# Binder substitutions at the interface with a Bacillariophycidae B5 reductase 1

The target is B5 reductase 1 from Bacillariophycidae, possibly a single domain of it.

Target sequence: MTQTKLIKKTTLVSAAATRLPVHTLTFAIPRFDPSVHRGKSHSEVAIDKGDVVKMVIPGYKPKSYSMSALREQEFDVTFKVYPNGRASGFLDSMKVGDELESFGKSSGRHHNPGSFVGIVSYGVGITEGLPVTKAELEKGDAEKVVLLWASRTMGDTFWHEEIKALQNEYPGRFEMVHILSREEHQGCFHGHITPKLLDQAFQPADRGQARFLSVGTKDMMRITNRMLEEIGYPMPEHALLPKSRSSHHQRHGKHHSRTSCKDRKHHKGRECDKKHRR

Starting minibinder sequence: MLIREFEIDQYSFKIYEIDGDLVVLAYNLEDDEDDVDDDDYYQYYYDFDEDGNLRIITPEGEYVI

The two are predicted to dock like this:
Amino acid sequence: MTQTKLIKKTTLVSAAATRLPVHTLTFAIPRFDPSVHRGKSHSEVAIDKGDVVKMVIPGYKPKSYSMSALREQEFDVTFKVYPNGRASGFLDSMKVGDELESFGKSSGRHHNPGSFVGIVSYGVGITEGLPVTKAELEKGDAEKVVLLWASRTMGDTFWHEEIKALQNEYPGRFEMVHILSREEHQGCFHGHITPKLLDQAFQPADRGQARFLSVGTKDMMRITNRMLEEIGYPMPEHALLPKSRSSHHQRHGKHHSRTSCKDRKHHKGRECDKKHRR
Amino acid sequence: MLIREFEIDQYSFKIYEIDGDLVVLAYNLEDDEDDVDDDDYYQYYYDFDEDGNLRIITPEGEYVI
């Protein structure tokens, strides 16, 4: 595990009446030092070897973040601050110079290229969606990359200059589409992601060569995959970044290991279940 | 300030009042995460109907409170 130092905090969305703030934290990655990491390879703990960073939140569980940027000696994490979010609240409280235990992880996903790439980002899911968009454009396999960003209002969006730069660099190949559920805005769709909207926004020349990524809550990703299947894109065959599986680590124990169950089948938060309607 | 917390169907809802306005958060309980808090929630659109009831828009449909 690596002690990463906060070196910069950038506000992308300021707090407002119905708007929670969004910040980018930039962390310095310490240089590999053989005298400190004796007998350990840099790759076992190196942040630059993964596509996910795990941040060890004091008094809570480690939380996973997509890095919104990764550079030689630093990385960025971009997040929304929730009223009673222990991880987002802790990260928001950090000052420049503070350290945080962090480590890199591979998501276990592999690239499944196609000539058309559609990326569906819900809210702060854009923090993964935009870097993946950039990577697809740079690889050159895709003749067309369409980035859908579902938000409440335009004021909840950010990285406008970065998106504009991509539009200017890849004219005809990159298309940016905003879907706003709470605002009618010129040049944007109004409403929610639906199968009809996905079918309108994604117009591949060869449907068999279309690849998709959705980023949001697990619920949103599940529903988006269902919608894509409904309009003729079976999953996982059309997934841009499908997971590979390693079955031998998942079957140790076999019988409801209560201490290590990542596949927790069911458990209930007692206090959040008191006010049923019906 | 948290003013309401309740469950309907698969969703856990939290409603905060901040500076006289509402922040509506929801979590899909079927996701079955360990030690859930607001970091696992998503902020949802809301409005009020003609009778003044709170209407919350989720991916699965609308809830009138």

All structures and outcomes here come from a structure prediction model rather than measurement, and real binding may differ.

## 1. Y16E

Binder Y16, on strand 2, rests against target P83 and hydrogen-bonds to N84. With glutamate here, predicted affinity falls sharply. The mutant has no reliable pose, perhaps because a shorter, charged side chain cannot reproduce tyrosine's packing and reach.

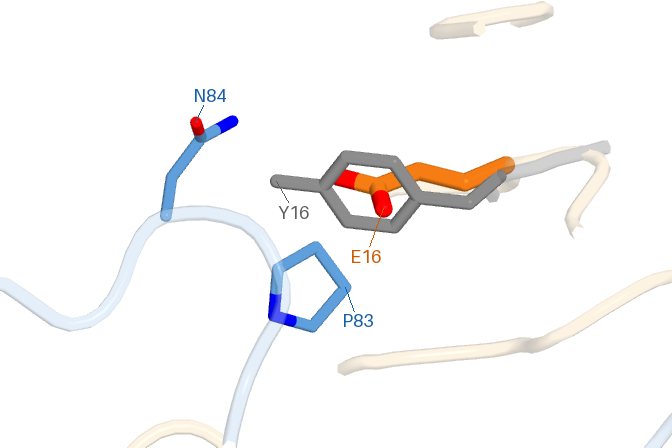
Y16E overlaid on the parent pose near target P83 and N84, with the old side chain gray, the new one orange and target residues blue. The close-ups each come from a single predicted structure, whose polar contacts are dashed; a bond that most other predictions lack is treated as absent in the text.

## 2. D37H

In the binder's acidic loop, D37 contacts target Y60, G85 and R86, forming both a salt bridge to R86 and a hydrogen bond to its backbone. The histidine mutant ranks far lower than the parent sequence. It cannot be placed confidently, which suggests that this site needs a compact, negatively charged group.

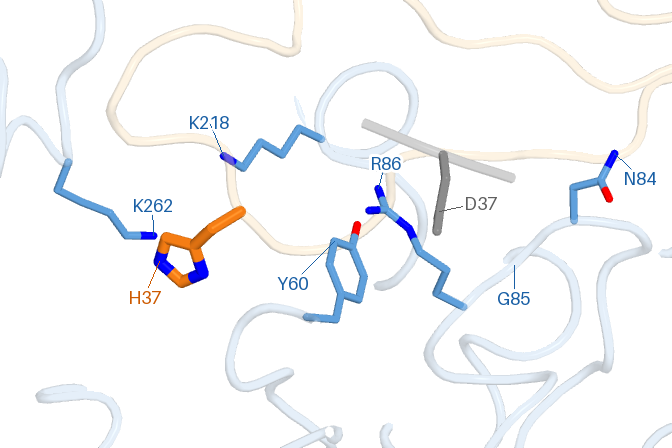
D37H overlaid on the parent pose, with target residues including Y60, G85 and R86.

## 3. R4E

Binder R4, on strand 1, makes no persistent contact with the target. Reversing its charge leaves predicted affinity essentially unchanged. The pose shifts, but E4 finds no steady partner either, and the substitution is not retained.

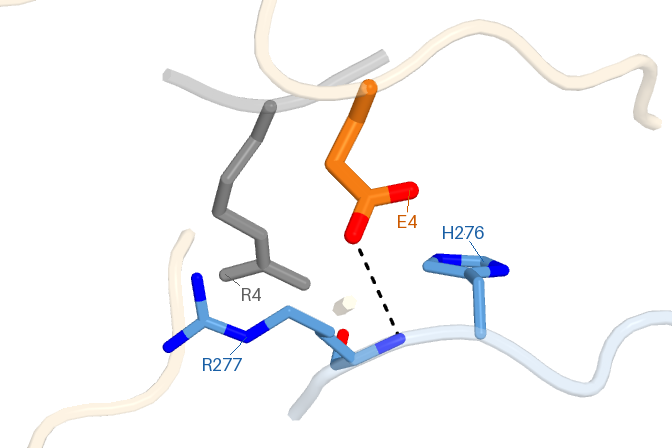
R4E with target H276 and R277.

## 4. N28Y

On binder strand 3, N28 sits against target D219 and hydrogen-bonds to it. Tyrosine brings a large predicted loss. No dependable pose emerges; the ring is probably too bulky for a space suited to a small amide.

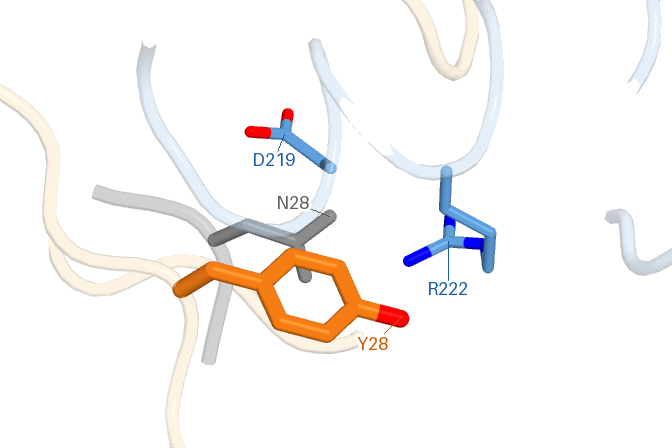
N28Y with target D219 and R222.

## 5. D39N

Binder loop residue D39 nestles against target G85, A87 and S88, hydrogen-bonding to the backbone from R86 to S88 and to the S88 side chain. The asparagine mutant scores far below the parent sequence, and its placement is uncertain. Since size hardly changes, the likely cause is loss of the carboxylate, which suits the backbone NH groups exposed at the start of a helix.

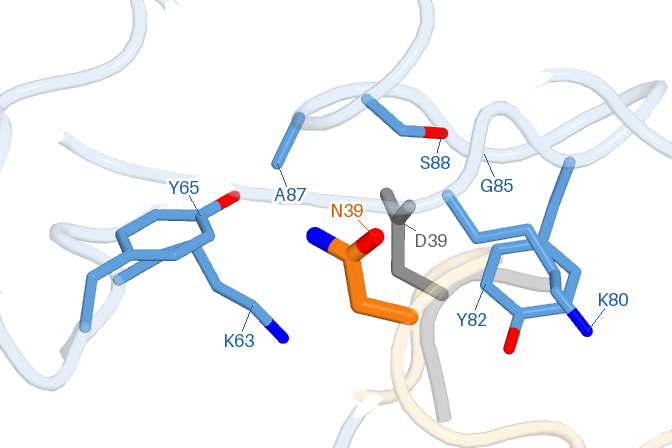
D39N overlaid on the parent pose, with target residues including G85, A87 and S88.

## 6. Y44V

Y44, in a binder loop, only grazes target D219 and M220. The modelled interface improves with valine, and this mutant becomes the parent sequence. V44 has no steady target contact, but in the shifted pose binder V23 meets target T18 and binder Y42 hydrogen-bonds to target D219. Removing a little-used ring may let other residues settle more favorably.

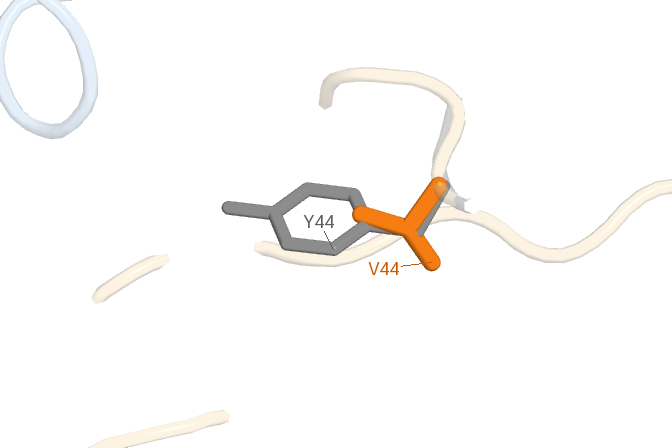
Y44V, with the parent binder overlaid on the new pose and no target residue near enough to draw.

## 7. Y16F

This substitution removes the hydroxyl from binder Y16, which lies against target P83 and hydrogen-bonds to N84. Predicted affinity falls steeply. No reliable pose remains despite the preserved ring, implying that the bond to N84 matters and packing alone is insufficient.

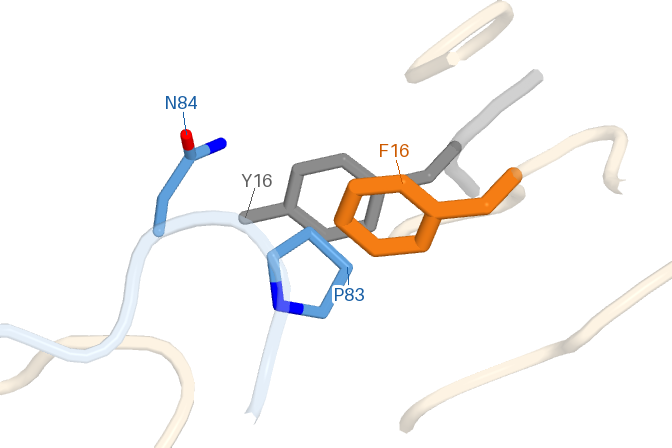
Y16F with target P83 and N84.

## 8. Y45D

Binder Y45, on strand 4, leans on target S181, R182 and H192. The aspartate mutant ranks higher and is carried forward. As the pose adjusts, D45 stays against R182, adding a salt bridge to it and a hydrogen bond to S181. This polar, basic patch appears to prefer a complementary charge to an aromatic surface.

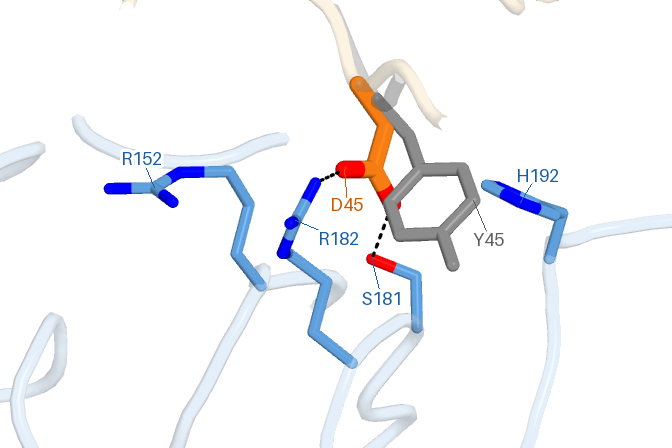
Y45D with target R152, S181, R182 and H192.

## 9. I65V

I65 ends binder strand 6 and has no lasting target contact. Shortening it to valine gives neither a predicted gain nor a loss, so the parent sequence stands. V65 is equally unengaged, and although a shift brings binder Y46 against target R182, that contact yields no evident advantage.

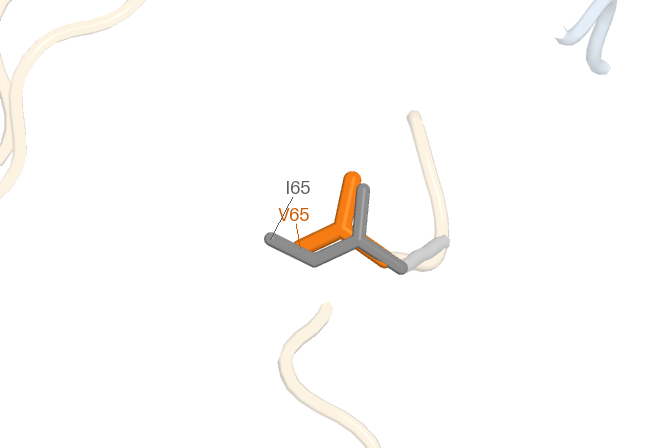
I65V, with the parent binder overlaid on the new pose and no target residue within drawing range.

## 10. Y16R

Arginine replaces binder Y16, the partner of target P83 and N84. This mutant scores below the parent sequence. R16 touches both residues and keeps a hydrogen bond to N84, but the pose moves and binder D38 loses its packing with target Y82. A long hydrogen-bond donor seems to replace tyrosine better than glutamate or phenylalanine does, though without matching its fit.

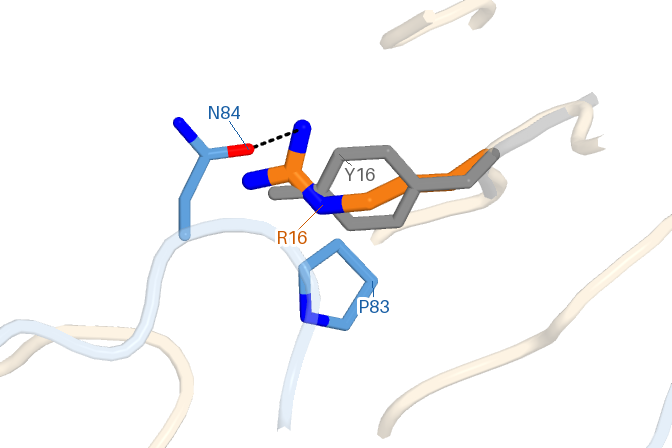
Y16R near target P83 and N84, with the parent binder overlaid on the new pose.

## 11. Q43S

Binder loop residue Q43 hydrogen-bonds to target K80 and the backbone of T18. With serine, predicted affinity rises, and the substitution joins the parent sequence. S43 keeps only the K80 bond. In the altered pose, binder D45 gains a hydrogen bond to target H192 and binder Y46 takes over its packing against target R182, while binder V23 leaves target T18. The shorter side chain may allow strand 4 to seat better.

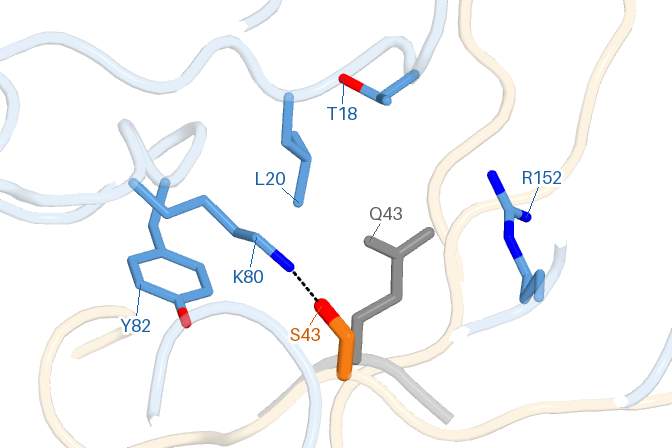
Q43S with target T18, L20, K80, Y82 and R152.

## 12. I65V

In the updated parent sequence, the binder's terminal I65 still lacks a steady target partner. The valine mutant ranks about level and is not kept. The pose shifts without engaging V65, consistent with a position outside the interface.

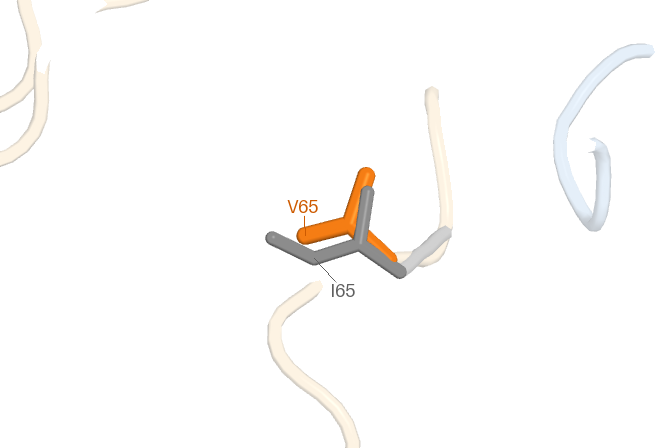
I65V, with the parent binder overlaid on the new pose and no target residue close enough to show.

## 13. L25D

L25, on binder strand 3, packs against target Y82. Aspartate causes a severe predicted loss. The binder can no longer be positioned with confidence, plausibly because a charge replaces a hydrophobic contact with the aromatic ring.

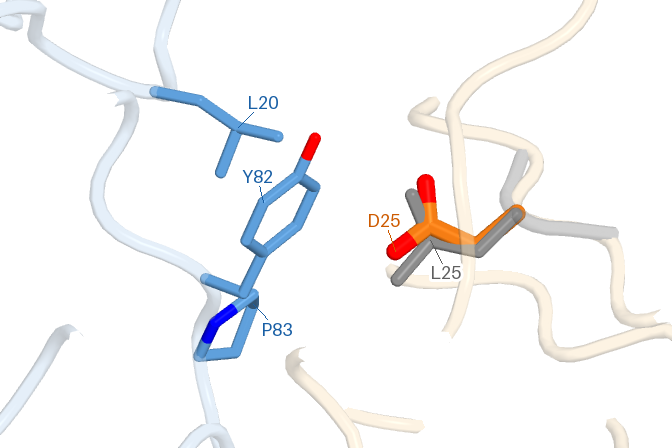
L25D overlaid on the parent pose beside target L20, Y82 and P83.

## 14. Y42A

Binder loop residue Y42 touches target T217, D219 and M220 and hydrogen-bonds to D219. Predicted affinity holds roughly steady with alanine, and the parent sequence is unchanged. A42 still reaches T217 and M220, and binder P59 gains contact with target M220, although binder S43 loses its bond to target K80. The ring and its hydrogen bond thus appear dispensable in this background.

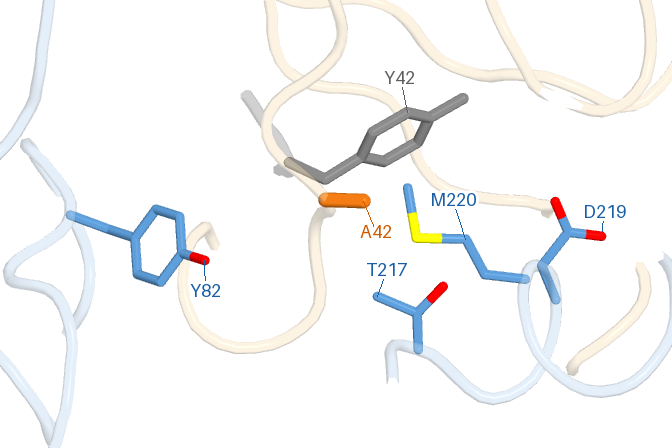
Y42A with target Y82, T217, D219 and M220.

## 15. D35L

D35, in the binder's acidic loop, lies against target Y60, forms a salt bridge with R86 and has backbone hydrogen bonds with both. On substitution with leucine, the modelled interface deteriorates greatly. L35 merely brushes target Y60, K61 and R86. The shifted pose adds contacts elsewhere, but binder D37 stops packing against target G85 and R86, and binder S43 releases target K80. The charge at position 35 probably helps anchor the whole loop.

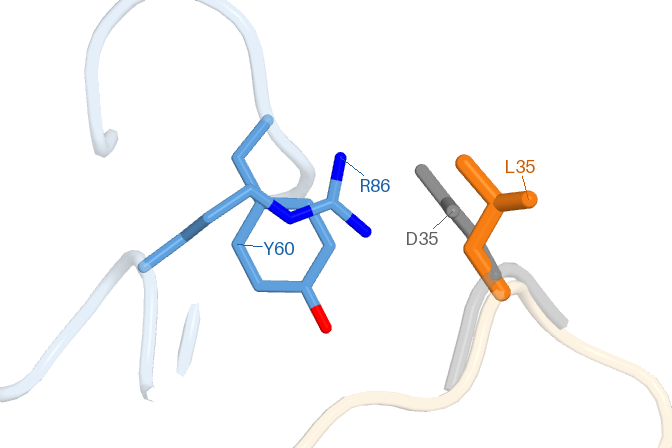
D35L near target Y60 and R86, with the parent binder overlaid on the new pose.

## 16. D45Y

On binder strand 4, D45 contacts target R152, hydrogen-bonds to S181 and H192, and pairs with the charge of R182. The tyrosine mutant scores far below the parent sequence. Y45 rests against S181 and H192 without those polar bonds, and as the pose moves, binder Y11 loses packing with target D219 and binder S43 its bond to target K80. This supports the inference that the patch prefers a carboxylate.

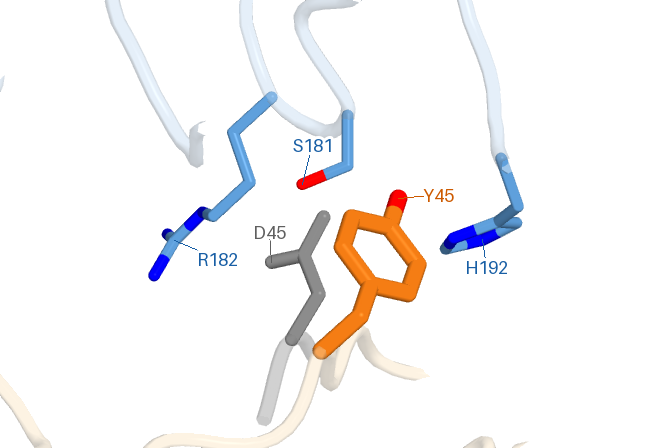
D45Y near target S181, R182 and H192, with the parent binder overlaid on the new pose.

## The resulting design and the target's preferences

The best design combines Y44V, Y45D and Q43S. It ranks far higher than the starting sequence, and its interface is predicted with confidence.

Final sequence: MLIREFEIDQYSFKIYEIDGDLVVLAYNLEDDEDDVDDDDYYSVDYDFDEDGNLRIITPEGEYVI

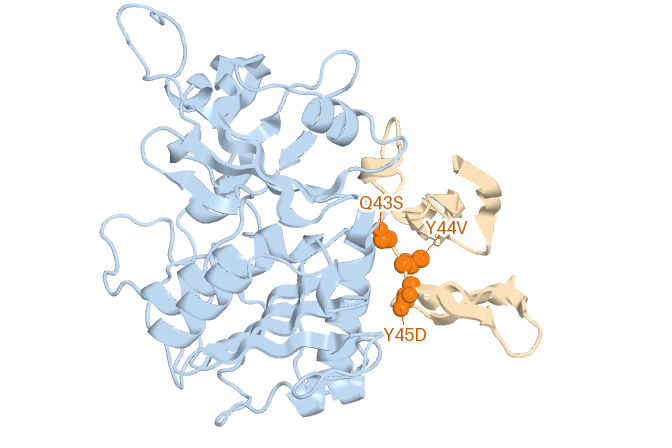
The final complex, with the target pale blue, the binder pale orange and side chains that differ from the start as orange spheres.

The predictions favor an acidic binder loop, with aspartates at 35 and 37 facing target R86 and another at 39 meeting the backbone from R86 to S88. A further aspartate at binder position 45 suits target S181, R182 and H192. On the binder's strands, they favor tyrosine at 16 for target P83 and N84, hydrophobic leucine at 25 for target Y82, and compact, polar asparagine at 28 for target D219.

Smaller side chains, serine and valine, are preferred at binder positions 43 and 44, apparently for indirect reasons, while positions 4, 42 and 65 tolerate the substitutions tried. To preserve predicted affinity, a binder should avoid neutralizing the key aspartates, removing the hydroxyl or ring at 16, placing an acid at 25 or adding aromatic bulk at 28.